The target was the DUF2218 domain-containing protein from a Solirubrobacterales bacterium.

Target sequence: MTQITSRAEVTTDKPVAYMRQLCKHFGHKVDASFGDDTGYMQFDFGRCDLHANNGTLTLDVSAADAESHVRMERVIGSHLERFGRRDELSVAWQG

Starting minibinder: PLSERRRLWRAFQRLSPEAGDRVLSRPPLPDERPGDTDAADKEVLRELARTDPIAARFLEVFAAYDRGAPEILAEGPFAELLAQ

Folding the sequences together gives this model.
């Protein structure tokens, strides 16, 4: 299966808290869950896997086509940047 | 249960993908809390419902489901998809 993927590594003192906030927010509508330091969000148009390490929240998005991939990046990135506005979080995607 | 709410959203997204995208892609509210999420989603849904009968039905079904009246799901376009 060929997927289009990208990754963002977000520096933050609260990687677990932001992971939980994202998963809880979208979990109202999609299959989303988290454990202590990992999580996922499964959309019809793509998937985001999350890894909370000391000082970093890592976001791995994947989708079957370019339009869906851009949509995944936009949806996840804009939400995290809004949730983390006071901490000045910035999401930059790397292929 | 939360998984049944997710299945209802999935059914909506399959029946009207463009409307589903509009709700998922809405800008988050400043300092949005979990309790605010449903209200903000419903605001977008109300606007969509003016021209999209699937969105209009979804609002009706979703509200009834939240009140514990799932029998409304027995009829209409969502019933078969949710049986999956």
């Amino acid at each position: 299966m060929t997927q289009i993927t990208s990754r963002a590594e977000v520096t933050t003192d609260k990687p677990v808290a932001y992971m939980r906030q994202l998963c809880k927010h979208f979990g109202h509508k999609v299959d989303a869950s988290f454990g202590d330091d990992t999580g996922y969000m499964q959309f019809d148009f793509g998937r985001c896997d999350l890894h909370a390490n000391n000082g970093t929240l890592t976001l791995d998005v994947s989708a079957a086509d370019a339009e869906s991939h851009v949509r995944m990046e936009r949806v996840i990135g804009s939400h995290l940047e809004r949730f983390g506005r006071r901490d000045e979080l910035s999401v930059a995607w790397q292929g | 249960p939360l998984s049944e709410r997710r299945r209802l959203w999935r059914a909506f997204q399959r029946l009207s993908p463009e409307a589903g995208d509009r709700v998922l892609s809405r800008p988050p509210l400043p300092d949005e809390r979990p309790g605010d999420t449903d209200a903000a989603d419903k605001e977008v849904l109300r606007e969509l419902a003016r021209t999209d009968p699937i969105a209009a039905r979804f609002l009706e079904v979703f509200a009834a489901y939240d009140r514990g009246a799932p029998e409304i799901l027995a009829e209409g376009p969502f019933a078969e998809l949710l049986a999956q």

None of these binders was made or assayed; all structures and outcomes are computed predictions.

With Q13W and E32S in the binder, binding was expected to decrease relative to the starting design, the initial reference. Q13, on helix 1, had only grazed target K29, V30 and D44, and loop residue E32 had grazed target Q21 and H25. The mutant could not be placed reliably on the target, a result those faint contacts did not explain, and it was set aside.

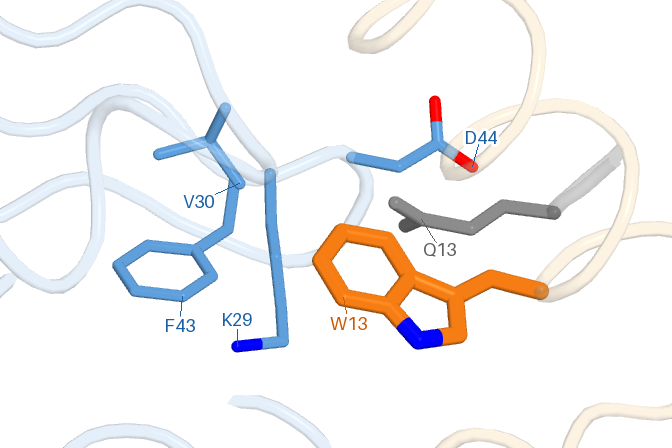
Binder Q13W beside target K29, V30, F43 and D44, with the old side chain gray, the new one orange and target residues blue. Throughout, dashed lines are the polar contacts of just the one model drawn; the description keeps to bonds found in a majority of the models.

Checked in silico, Q13R alone looked like a large upgrade. The arginine formed a salt bridge with target D44 and a hydrogen bond to the backbone of target K29, against which binder V23 now also packed. Its length and positive charge probably let it engage groups that glutamine had merely approached. This mutant became the reference.

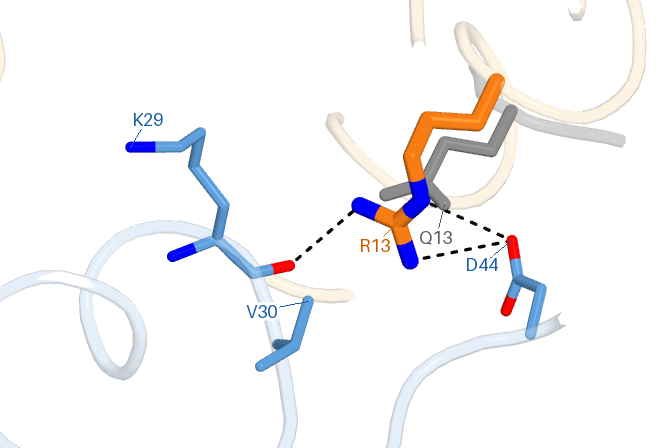
Binder Q13R with target K29, V30 and D44.

The pair S25D and F62L was predicted to leave the interaction about where it was. On helix 2, S25 had brushed target V75 and H79, whereas D25 formed salt bridges with target R71 and R74. Binder position 62, on helix 4, made no lasting contact in either form. The contacts did not explain why the added charge pairs brought no net gain, and neither substitution was kept.

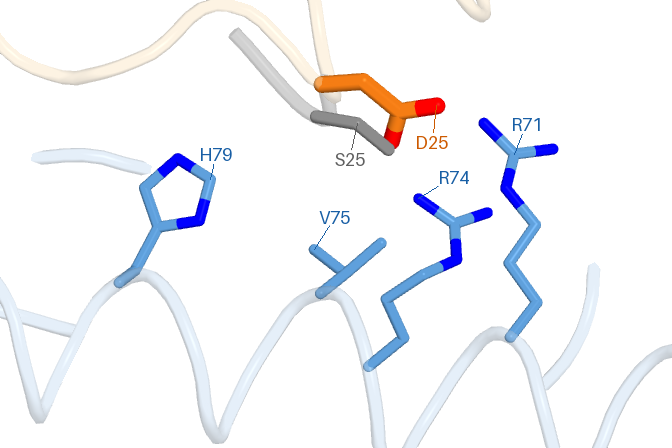
Binder S25D with target R71, R74, V75 and H79.

Once P1S and W9H were introduced, binding was expected to increase over the reference. Binder position 1 stayed clear of the target, and H9, on helix 1, lay against target K29 as tryptophan had. In the binder's loop, P28 gained a backbone hydrogen bond to target R82 and D31 a salt bridge to target R86, although V23 lost its packing. The smaller ring may have let the binder settle differently. Both substitutions were carried forward.

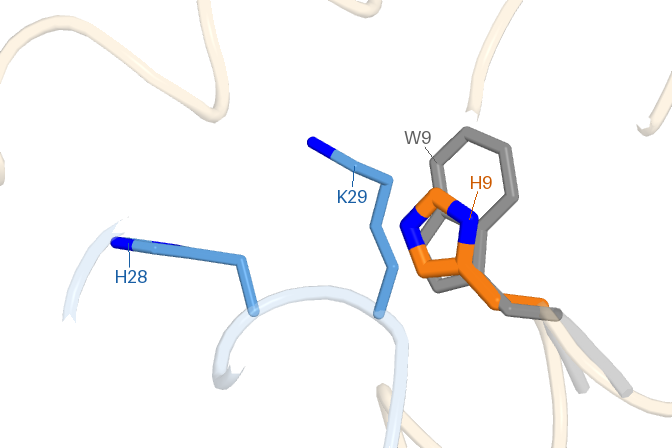
Binder W9H with target H28 and K29.

In the model, S25D combined with L73S looked like an upgrade. D25 again paired with target R71 and R74, and now packed against target V75 too, while binder D21 gained packing on target R71. Binder position 73, on helix 5, remained outside the interface. A carboxylate suits two neighbouring arginines, but given the earlier neutral result, the gain could not be assigned to it alone. Both substitutions entered the reference.

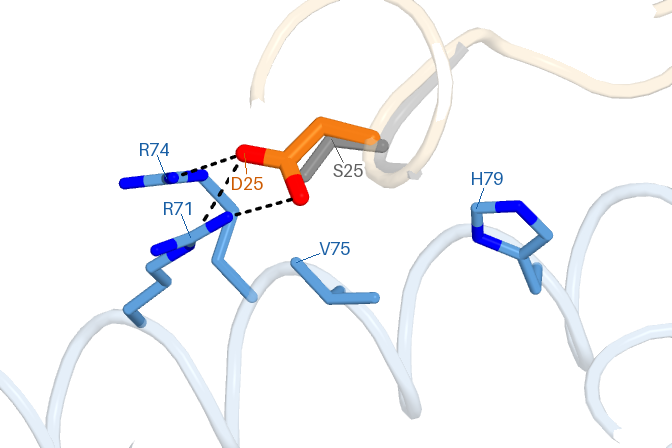
Binder S25D among target R71, R74, V75 and H79.

Together, R5N and D41E were predicted to weaken the interaction greatly. Little changed locally: binder position 5 still skimmed target H28, and E41, on helix 3, kept the packing and salt bridge with target K29. Binder P34, however, lost its contacts with target K24 and H28, so the longer acid may have kept its partner by displacing the start of helix 3. The reference stood.

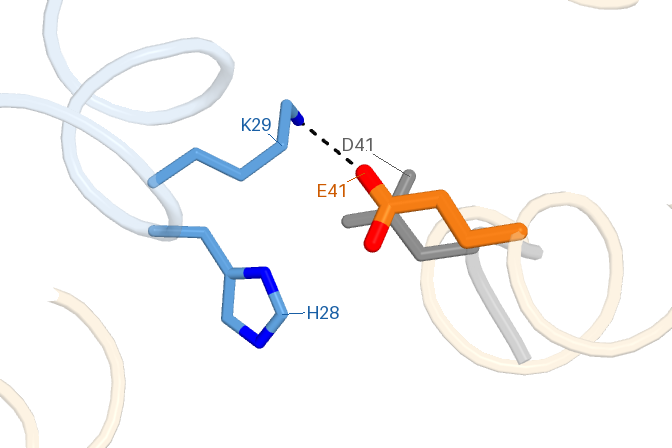
Binder D41E with target H28 and K29.

For the H9F and L24Q mutant, binding was expected to fall far below the reference. F9 still rested on target K29. L24, on helix 2, had nestled among target F26, K29, F43 and F45, but glutamine retained only F43, and binder R13 lost its hydrogen bond to the target backbone. A polar amide in this aromatic patch was the likelier cause. Both substitutions were dropped.

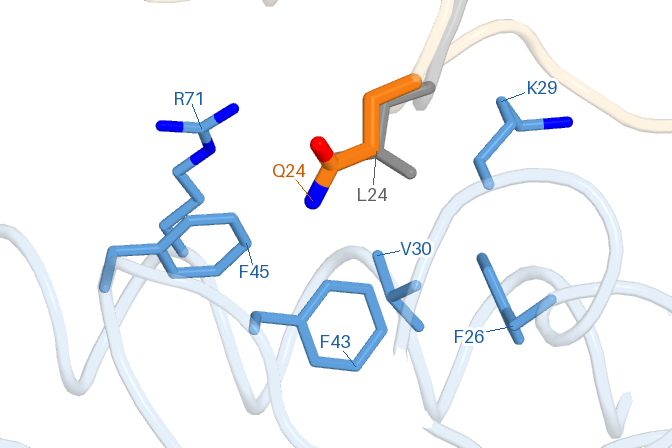
Binder L24Q with target F26, K29, F43 and F45.

By computation, R5S with D31G looked like an improvement. R5, on helix 1, had hardly touched target H28, whereas the short serine hydrogen-bonded to its backbone. Glycine at binder position 31 gave up the salt bridge to target R86, which was evidently dispensable here. Either the new bond or a freer loop could have helped, and the mutant became the reference.

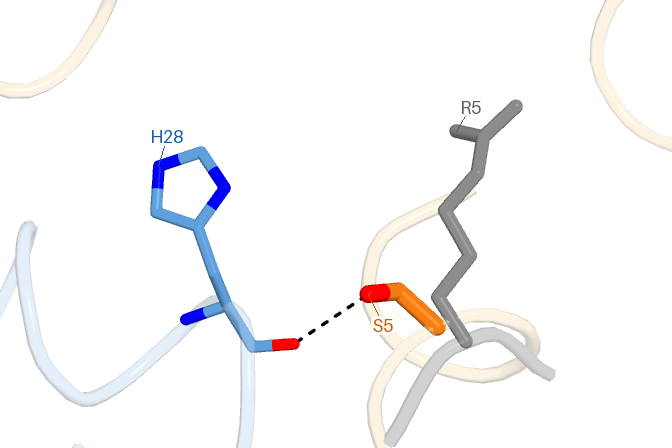
Binder R5S with target H28.

The predicted effect of D25S with D38E was a much weaker interaction. Serine lost the hold on target R71, R74 and V75, and lengthening D38, on helix 3, traded a hydrogen bond to target H28 for a glancing contact with target F83. The binder shifted, and its D21, P34 and T37 lost contacts too. With both sites disturbed, neither substitution could be singled out, and neither was kept.

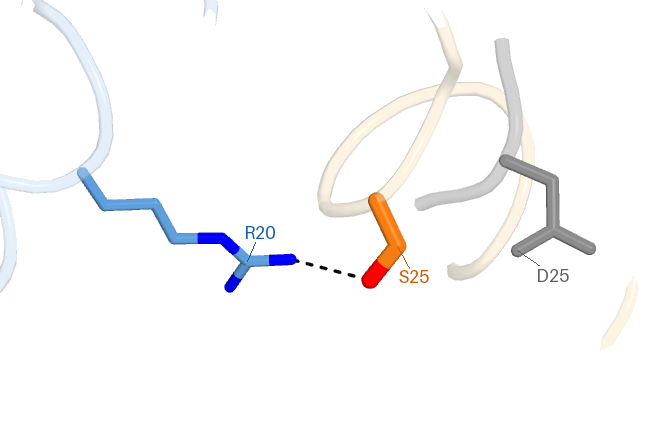
Binder D25S with target R20, the old binder laid onto the new pose.

With R10V and E32D, binding was expected to decrease sharply. Both binder positions were peripheral: R10 had just reached target D44, V10 just reached target K29, and either acid at 32 skirted target H25 and F83. The damage may have been indirect, since binder R6 lost its packing on target V30 and D31 and its salt bridge to the latter. Binder L2 gained packing on target H28, but the reference was retained.

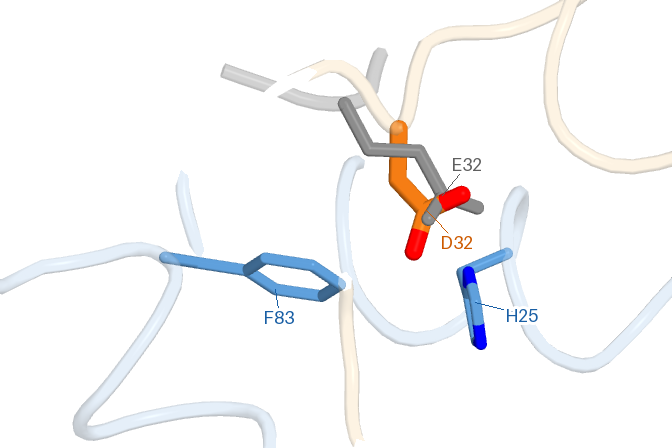
Binder E32D with target H25 and F83.

Modelled together, R10F and D25L looked like a severe downgrade, and the mutant was discarded with no dependable binding mode. Leucine could not replace the salt bridges to target R71 and R74, and phenylalanine removed a positive charge near target D44. Either loss of charge complementarity could have contributed.

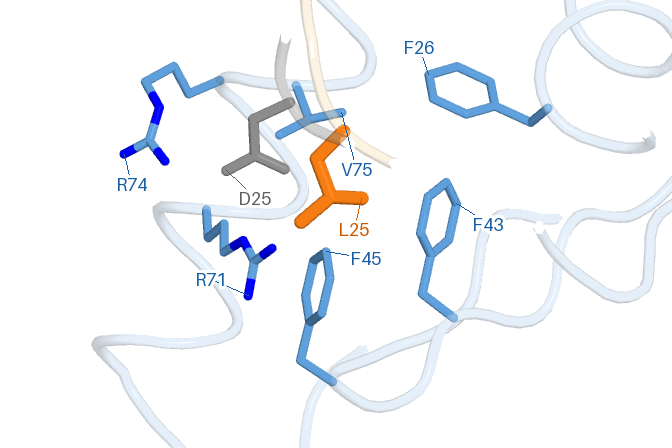
Binder D25L, laid onto the reference pose, with target F45, R71, R74 and V75.

The combination of L24S and D38N was predicted to weaken the interaction greatly, leaving the binder's position uncertain. Serine was probably too small and polar to cover target F26, F43 and F45, while asparagine removed the charge from a hydrogen-bond partner of target H28. The reference was unchanged.

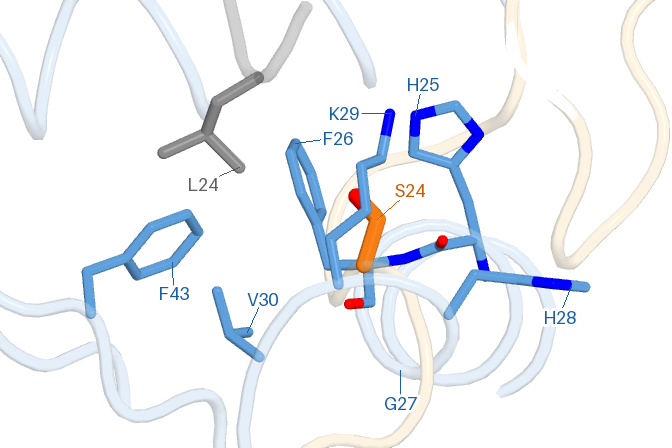
Binder L24S, laid onto the reference pose, with target F26, K29, V30 and F43.

Once R10L and R13F were in place, binding was expected to drop steeply, and no reliable complex emerged. Helix 1 had lost both arginines near target D44, and phenylalanine could supply neither the salt bridge nor the backbone hydrogen bond of R13. This fitted the earlier gain from Q13R, although R10L may have shared the blame. Neither was adopted.

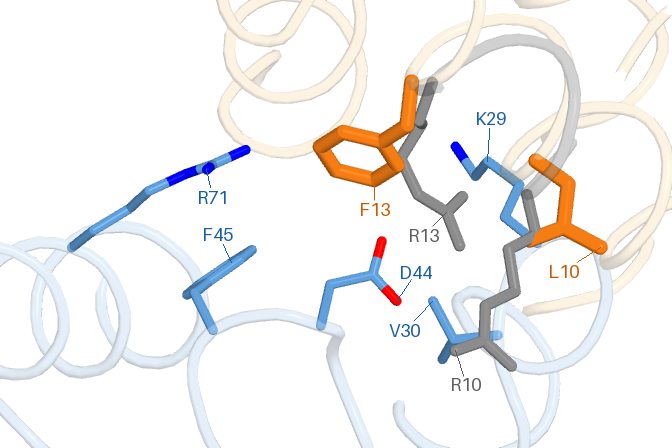
Binder R13F and R10L, laid onto the reference pose, with target K29, V30 and D44.

In silico, R10N with D21N looked like a major downgrade, again without a convincing placement. D21, on helix 2, had packed against target R71 and paired with its charge, which a neutral amide of similar size cannot do. Yet every mutant lacking binder R10 had fared badly, so that arginine may have mattered more than its faint contact suggested. The reference held.

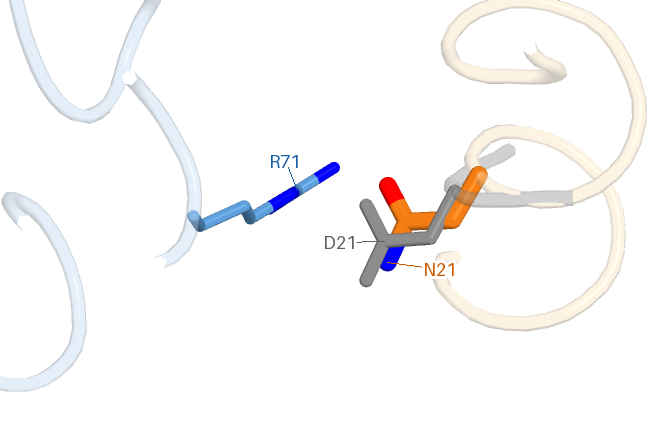
Binder D21N, laid onto the reference pose, with target R71.

R6K and L24V were computed to weaken the interaction severely, and the mutant, which had no trustworthy pose, was dropped. R6, on helix 1, had hydrogen-bonded to the backbone of target G27, V30 and A32 and formed a salt bridge with target D31. Lysine keeps the charge but lacks the broad guanidinium group that spans such a network. Valine, likewise, probably fell short of the target phenylalanines that L24 had reached.

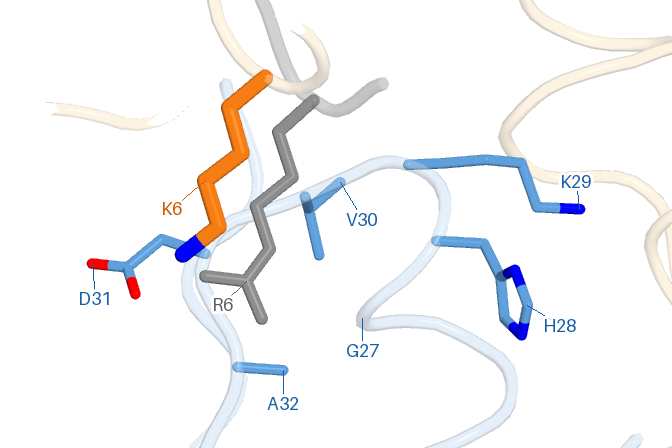
Binder R6K, laid onto the reference pose, with target G27, V30, D31 and A32.

With the single reversion H9W, binding was expected to decrease. Tryptophan still lay against target K29, and binder V23 regained packing there, but binder R6, L24 and D25 lost packing on target G27, F26 and V75, respectively. The bulkier ring apparently unsettled contacts beyond its own, supporting a role for W9H in the earlier gain. Histidine stayed.

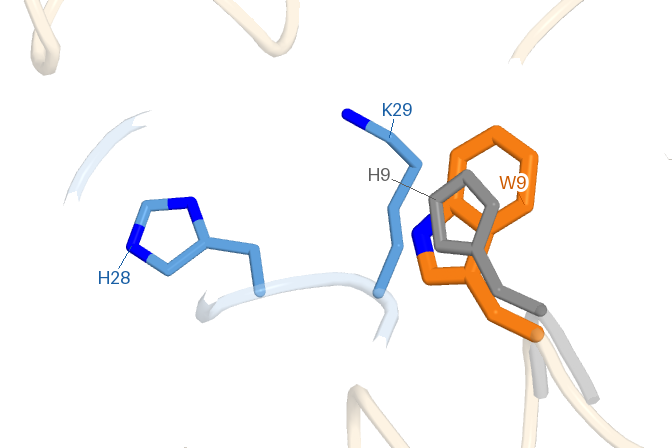
Binder H9W with target H28 and K29.

Checked computationally, L2R with D25E looked like an even exchange. L2, on helix 1, had only brushed target G27 and H28, whereas arginine packed against both and hydrogen-bonded to H28. E25 preserved the contacts with target R71, R74 and V75. Binder R6 lost its salt bridge to target D31 and binder D21 its packing on target R71, perhaps cancelling the gains. Neither substitution was kept.

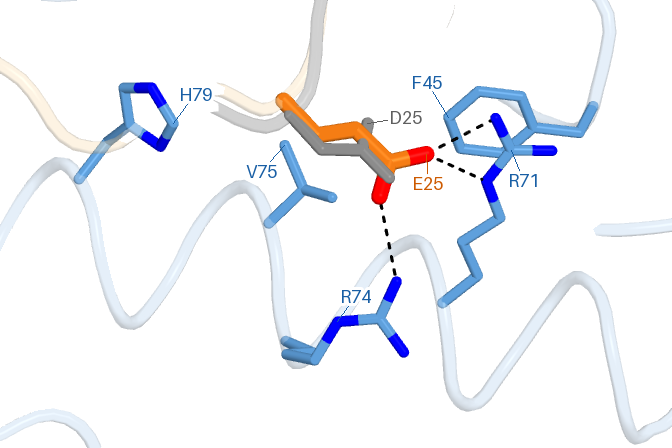
Binder D25E with target R71, R74 and V75.

The best design was therefore the reference established by R5S and D31G. It carried P1S, R5S, W9H, Q13R, S25D, D31G and L73S, had a confidently modelled interface, and was predicted to bind far better than the starting design.

Final sequence: SLSESRRLHRAFRRLSPEAGDRVLDRPPLPGERPGDTDAADKEVLRELARTDPIAARFLEVFAAYDRGAPEISAEGPFAELLAQ

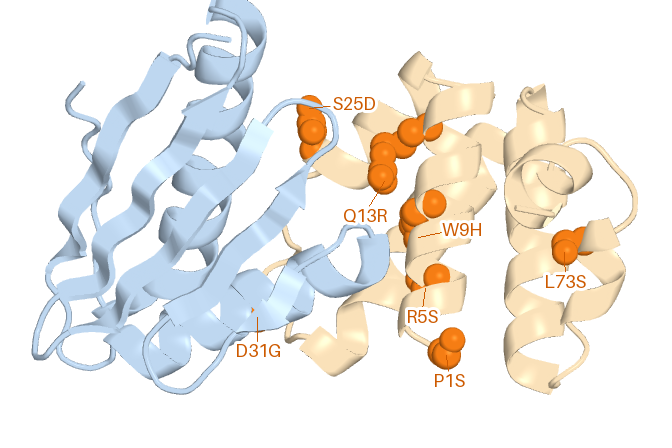
The whole final complex, with the target pale blue, the binder pale orange and side chains that differ from the start as orange spheres.

Overall, the predictions favored a hydrophobic anchor flanked by well-matched charges. On binder helix 2, this meant leucine at 24 against target F26, K29, F43 and F45, aspartate at 21 facing target R71, and an acid at 25 facing target R71 and R74. On helix 1, it meant arginines at 6 and 13, which bonded to the target backbone and paired with target D31 and D44, respectively. Histidine was preferred to tryptophan at 9, and serine at 5 and arginine at 10 seemed worth keeping. On helix 3, the favored designs had short aspartates at 38 and 41, meeting target H28 and K29.

The predictions argued against making binder position 24 smaller or polar, removing the charges at 10, 13, 21 or 25, and treating R6K, D38E or D41E as harmless because they conserve charge. Only the preferences at 9 and 13 rested on single substitutions; the rest were inferred from paired changes and their modelled contacts.